Student: The target is an HNH endonuclease domain protein: MRFKWEQKHIDYVKSIYKGRYLKDVRDMFNNKFGTNISKNAINAKMNRLGVKSGVSPYGSRQAHGHLHKPIGSKKLDQHGYVLIKVDNKTNNQRNNWKLYHHYVWEKHYGEIPPKHAVIFLNGNKKDFRIENLAMITYSTLQMMINNNLFYENAELTKTGINIAKLLKKQTRRSVKKMKIKEKE

The starting minibinder is: DEASFEEIKKELEKLKKEADNDPSVDRLLKAAIPYLKYLSKLADDPDNKEEVAEEIKEIYAIAKIIKKILS

Modelled complex:
């Protein structure tokens, strides 16, 4: 049996559709009118009316959660880093979330260049004071990992950064010497 | 600059003995002491004199920081 659309139904859908997933539009509609209309029936009607929500009509509960959290909301990633919501994009929704220490760094110093990381000097992923943040190249970061130069003491970690930079110079000199020998 | 090498070498070895009870400082010294030995060999080429002198100053600054942490 096809649902009979009346103007009150159309007006309501138009009033709620922007920024909402089709599942939520269905649930709000059925609660408002005491109906049991399907997502597909609503989607078909929206298409005939030319109504766009700006989000995926078949979004999951996980996708729905991304749109409902306001900009500035925080969560943890799988590694315990704090993320902050910076945008409400409907595609590439992972780009709506940014590492919070990157956000703090950029507010203070400007954009992080390519192939650079921002680290916690005292190893506390919740200590966002600017003096506890340092920006280093990926190659310096890798040298610190390889030599176990991360500490819970910020002064020790700063010292580790300086040692890692020296060790990088040794590596560069070894590569340069090899290239000169190959030309012979 | 042999006096600078010998001063830093003595200081790092002293700090290594003092750090036996501090694994974090020991890890720093295990990276820094071989680098000082590398610099000594790099200094054999006079073309490296300015670079070696600058890096000696960097190691000396590192040694001062480690000394402060241990004190």
């Amino acid at each position: 049996m096809r649902f009979k659309w009346e103007q009150k139904h159309i007006d309501y859908v138009k009033s709620i559709y922007k920024g909402r997933y089709l599942k939520d539009v269905r649930d709000m509609f059925n609660n408002k009118f005491g109906t049991n209309i399907s997502k597909n029936a609503i989607n078909a009607k929206m298409n005939r009316l030319g109504v766009k929500s700006g989000v995926s009509p078949y979004g999951s509960r996980q996708a729905h959660g991304h749109l409902h959290k306001p900009i500035g909301s925080k969560k943890l990633d799988q590694h315990g880093y704090v993320l902050i919501k910076v945008d409400n994009k409907t595609n590439n929704q992972r780009n709506n979330w940014k590492l919070y220490h990157h956000y703090v760094w950029e507010k203070h110093y400007g954009e992080i260049p390519p192939k650079h990381a921002v680290i916690f000097l005292n190893g506390n992923k919740k200590d966002f004071r600017i003096e506890n943040l340092a920006m280093i190249t990926y190659s310096t970061l890798q040298m610190m990992i390889n030599n176990n130069l991360f500490y819970e003491n910020a002064e020790l970690t700063k010292t580790g950064i300086n040692i890692a930079k020296l060790l990088k110079k040794q590596t560069r000199r070894s590569v340069k010497k090899m290239k000169i020998k190959e030309k012979e | 600059d042999e006096a600078s090498f010998e001063e830093i070498k003595k200081e790092l070895e002293k700090l290594k003995k003092e750090a036996d009870n501090d694994p974090s400082v020991d890890r720093l010294l295990k990276a820094a002491i071989p680098y000082l030995k590398y610099l000594s060999k790099l200094a054999d080429d006079p073309d490296n004199k300015e670079e070696v002198a600058e890096e000696i100053k960097e190691i000396y600054a590192i040694a001062k920081i480690i000394k402060k942490i241990l004190s």

Tutor: All structures and outcomes here are computed predictions, not measurements.

Student: What happens with the binder edits Leu28Glu, Ile65Thr and Ile66Leu?

Tutor: Predicted affinity rises, and all three carry forward. On helix 2, Glu28 keeps leucine's contacts with target Tyr151, Thr159 and Ile163, reaches Leu156 and hydrogen-bonds to the Gly160 backbone, which a leucine side chain cannot do. On helix 3, Leu66 gains contact with target Thr159, while position 65 remains marginal. Binder Ser24 loses a hydrogen bond, but the gains apparently outweigh it.

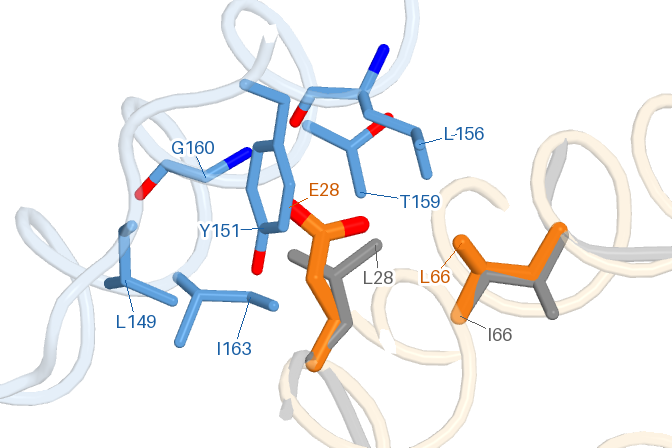
Leu28Glu and Ile66Leu, with old side chains gray, new ones orange and target residues, including Tyr151, Thr159 and Gly160, blue. Throughout, dashed lines are the polar contacts of just the one model drawn; the text follows the consensus of the predictions, so the two can differ.

Student: What about Glu28Leu with Ile69Phe?

Tutor: This candidate ranks lower than the best design so far. Leu28 keeps the packing but gives up the hydrogen bond to target Gly160. On helix 3, Phe69 adds target Asn153 to its neighbours, while binder Ile62 and Leu66 lose contacts. Either the missing bond or the bulky ring could be responsible.

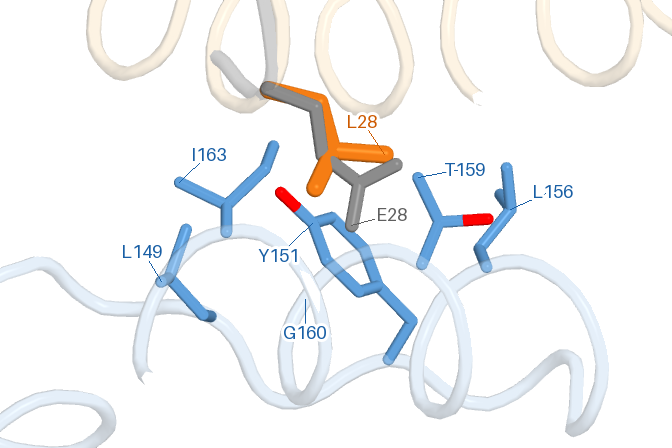
Glu28Leu beside target Tyr151, Gly160 and Ile163.

Student: How do Leu42Val and Ile62Tyr fare?

Tutor: Predicted affinity falls sharply. The shorter Val42, on helix 2, hardly reaches target Arg173, where leucine rests. Tyr62 keeps isoleucine's contacts with target Thr159 and Ile163 but loses Asn162. Its ring may crowd the interface, since binder Glu28, Tyr35 and Glu55 also lose interactions.

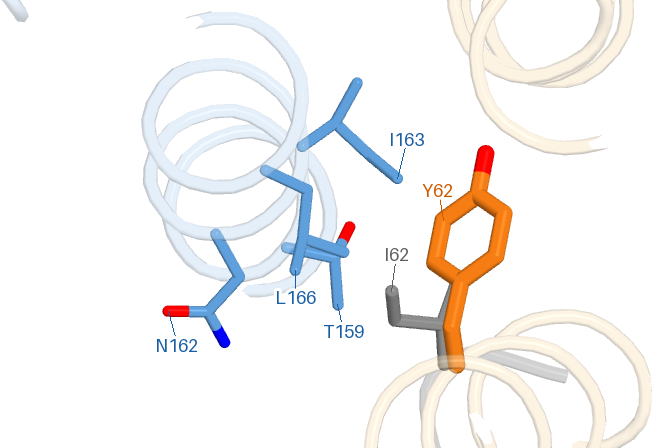
Ile62Tyr beside target Thr159, Asn162 and Ile163.

Student: And Tyr38Lys with Glu58Arg?

Tutor: They are expected to hurt badly, and no reliable bound structure emerges. In the best design so far, Tyr38 hydrogen-bonds to target Arg173 and Glu58 forms a salt bridge with target Lys169. Both edits put positive charge opposite positive charge, so repulsion is a likely explanation.

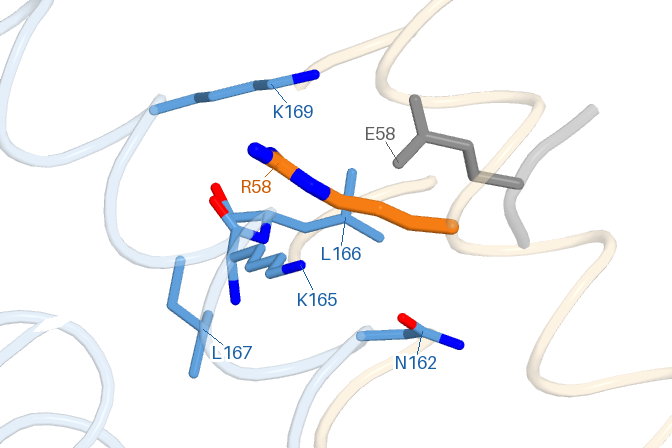
Glu58Arg overlaid on the earlier design's pose, near target Lys165, Leu166 and Lys169.

Student: What do Tyr38Asp and Glu55Ala do?

Tutor: They are predicted to diminish binding greatly. Ala55, on helix 3, cannot make glutamate's salt bridges to target Lys169 and Arg173. Asp38 only grazes target Gln170, where tyrosine packs, and loses the bond to Arg173. Its charge should suit this patch, but it probably lacks the reach.

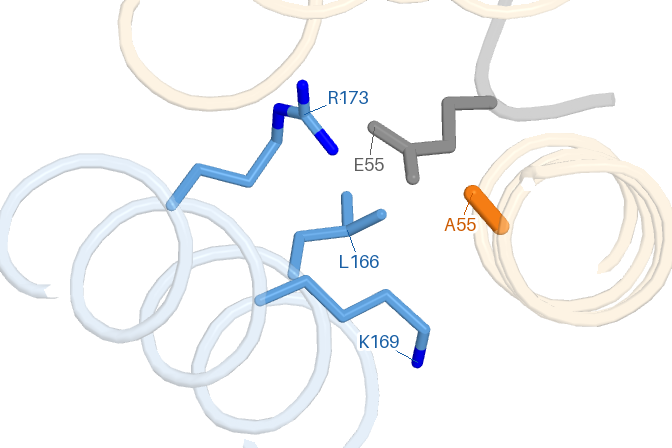
Glu55Ala facing target Leu166, Lys169 and Arg173.

Student: What about Leu42Phe and Ile62Pro?

Tutor: The candidate ranks far lower, with no dependable placement on the target. Proline may disrupt helix 3 just where Ile62 meets target Thr159, Asn162 and Ile163. Phe42 could also fit less well than leucine against target Arg173.

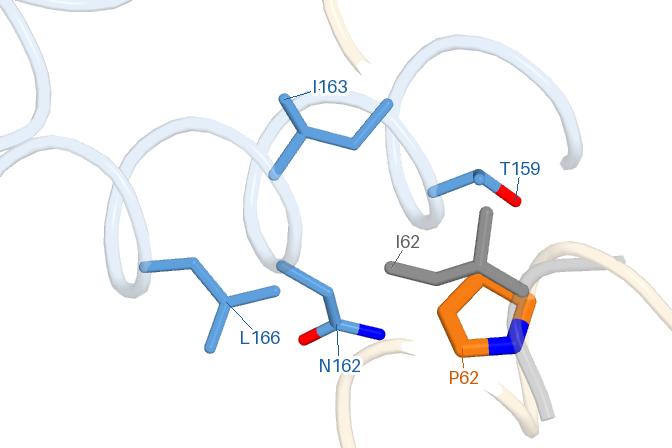
Ile62Pro overlaid on the earlier design's pose, near target Thr159, Asn162 and Ile163.

Student: How about Arg27Gln, Glu28Pro and Tyr35His?

Tutor: Predicted affinity is much lower, and the bound arrangement is uncertain. All three original side chains hydrogen-bond to the target's backbone: Arg27 at Asn148 and Phe150, Glu28 at Gly160, and Tyr35 at Leu166. Shorter replacements may miss those partners, and proline may distort helix 2.

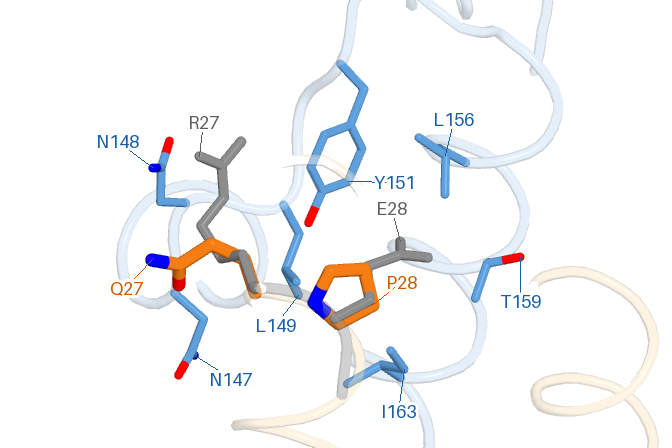
Glu28Pro and Arg27Gln near target Asn148, Tyr151 and Thr159.

Student: What comes of Glu55Phe with Glu58Asp?

Tutor: Predicted affinity falls steeply. Asp58 preserves glutamate's contacts with target Leu166 and Lys169, whereas Phe55 merely leans on Lys169, forfeiting the salt bridges to it and Arg173. Binder Tyr35 also loses its hydrogen bonds. That points toward position 55, though neither edit is tested alone.

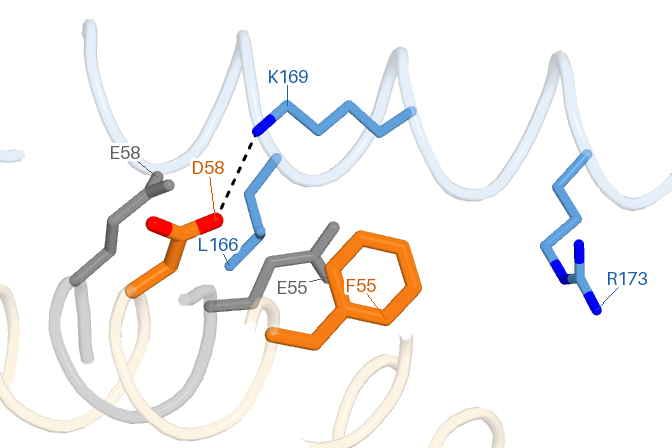
Glu55Phe and Glu58Asp opposite target Leu166, Lys169 and Arg173.

Student: And Glu55Lys with Ile62Gly?

Tutor: This pair ranks far lower and yields no trustworthy complex. Lys55 reverses the charge that pairs with target Lys169 and Arg173. Gly62 removes the side chain lying against target Thr159 and Ile163, and may loosen the helix too.

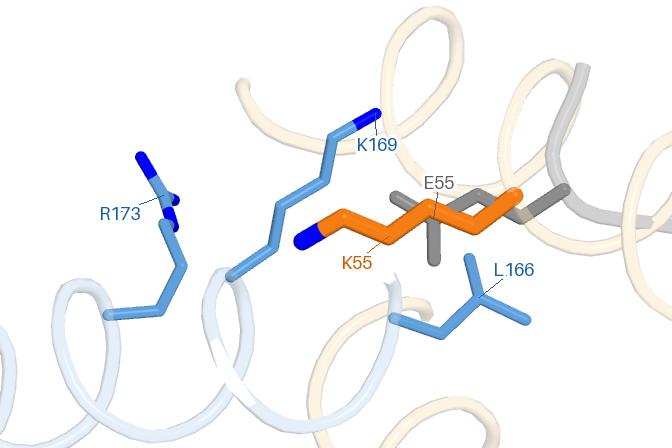
Glu55Lys near target Leu166, Lys169 and Arg173.

Student: How do Tyr38Phe, Glu51Asp and Leu66Ile compare?

Tutor: They are expected to hurt. Phe38 sits against target Gln170 and Arg173 but lacks tyrosine's hydroxyl for hydrogen bonding. Asp51 retains the salt bridge to target Arg173, while Ile66 loses steady contact with target Thr159. Binder Tyr35 and Ile62 shed contacts as well, so several small losses may add up.

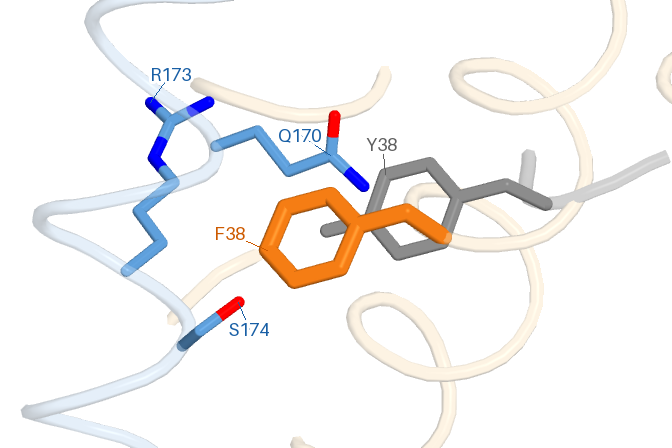
Tyr38Phe beside target Gln170, Arg173 and Ser174.

Student: What about Ala31Leu with Ile69Val?

Tutor: They are predicted to boost binding, and both carry forward. On helix 2, Ala31 scarcely reaches target Ile163 and Leu167, but Leu31 settles against both, plus Asn147 and Leu149. It plausibly fills a largely hydrophobic space. Val69 keeps target Leu156 and lets go of Glu155. Binder Glu28 also gains hydrogen bonds to target Tyr151 and Thr159, although binder Arg27 and Leu66 lose contacts. The credit belongs to the pair.

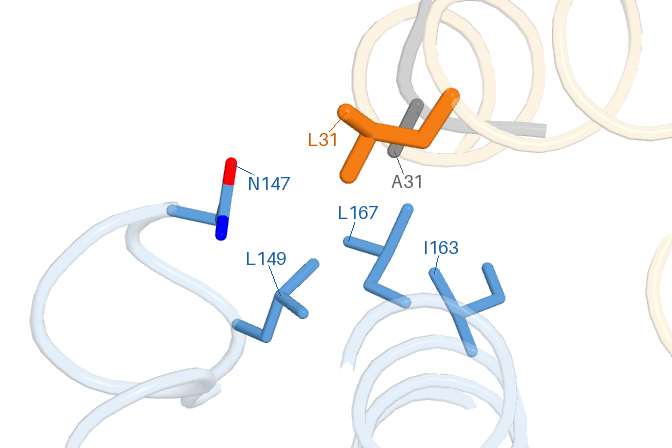
Ala31Leu among target Asn147, Leu149, Ile163 and Leu167.

Student: What happens with Val25Ala, Tyr38Arg and Glu51Lys?

Tutor: Predicted affinity is far lower than for the best design so far, and the binder's position is unresolved. Ala25 trims a side chain that touches target Leu156. Arg38 and Lys51 replace hydrogen-bond and salt-bridge partners of target Arg173 with positive charges, which probably repel it.

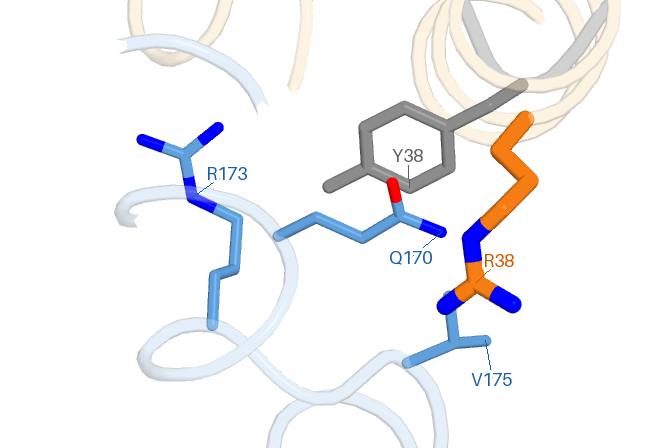
Tyr38Arg near target Gln170, Arg173 and Val175.

Student: And Val25Tyr, Glu28Gln and Val69Gln?

Tutor: These are expected to hurt greatly, leaving no reliable structure to inspect. Both valines touch target Leu156, which may accommodate bulky tyrosine or polar glutamine poorly. Gln28 exchanges an acceptor oxygen for a donor group, possibly upsetting glutamate's hydrogen bonds to target Tyr151, Thr159 and Gly160.

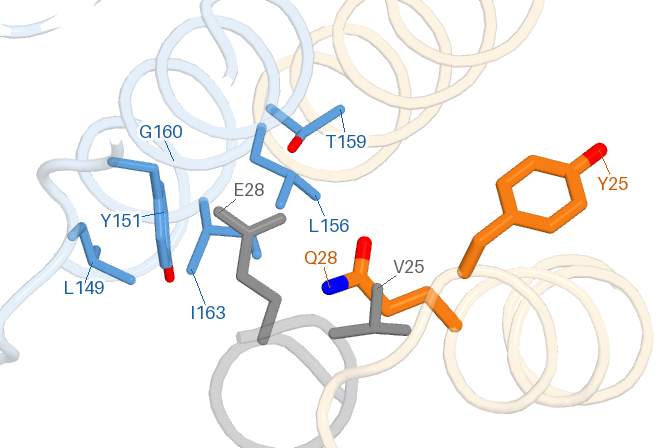
Glu28Gln and Val25Tyr overlaid on the earlier design's pose, near target Tyr151, Leu156 and Thr159.

Student: What do Asp26Leu, Arg27His and Tyr35Ile do?

Tutor: Predicted affinity is about level, and the edits are not kept. Position 26 has no lasting target contact either way. His27 bonds to the target's Asn148 backbone, as arginine does, and adds Asn147. Ile35 stays against target Leu166 and Leu167 without tyrosine's hydrogen bonds. Those bonds may be dispensable, or the other edits may compensate.

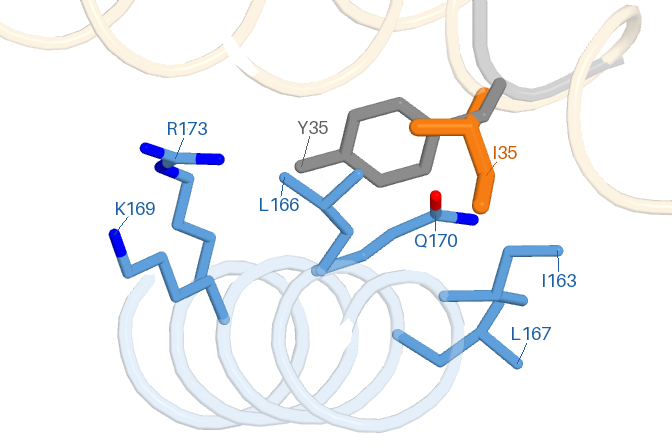
Tyr35Ile beside target Leu166, Leu167, Gln170 and Arg173.

Student: How about Ser24His, Leu42Tyr and Ile59Asn?

Tutor: The candidate ranks much lower. His24 adds target Leu156 to serine's contact with Tyr151, and Tyr42, like leucine, meets target Arg173. On helix 3, however, polar Asn59 nearly loses isoleucine's contact with hydrophobic target Leu166. That may contribute, along with interactions lost by binder Arg27, Tyr35 and Tyr38, but the contacts single out no cause.

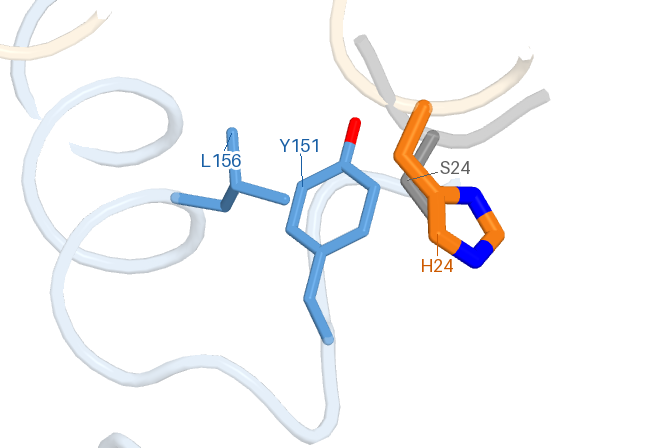
Ser24His beside target Tyr151 and Leu156.

Student: Which design is best overall?

Tutor: The one carrying Leu28Glu, Ala31Leu, Ile65Thr, Ile66Leu and Ile69Val, whose predicted affinity is far higher than the starting design's: DEASFEEIKKELEKLKKEADNDPSVDRELKLAIPYLKYLSKLADDPDNKEEVAEEIKEIYAIAKTLKKVLS

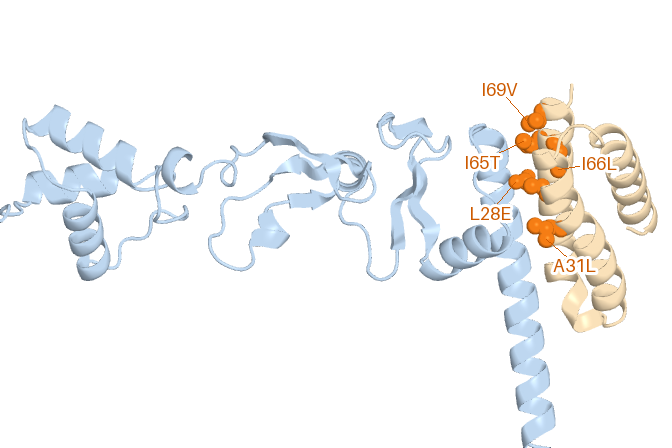
The final complex, with the target pale blue, the binder pale orange and side chains that differ from the start as orange spheres.

Student: What does this target want from a binder?

Tutor: The predictions favor nonpolar side chains on helices 2 and 3 along the target's hydrophobic stripe: binder Val25 and Val69 at target Leu156, Leu31 and Ile62 at target Ile163, and Tyr35 and Ile59 at target Leu166. Isoleucine may also serve at 35.

At one end, they favor binder Glu28 accepting hydrogen bonds around target Thr159 and Gly160, with a donor at binder position 27 for the nearby loop backbone. At the other, target Lys169 and Arg173 suit acidic residues at binder positions 51, 55 and 58, alongside Tyr38 and Leu42.

They disfavor positive charge facing that basic patch, losing the acid at 55, proline or glycine in the contacting helices, and aromatic rings at 25, 42, 62 or 69. Because the edits come in groups, each single-position preference remains an inference.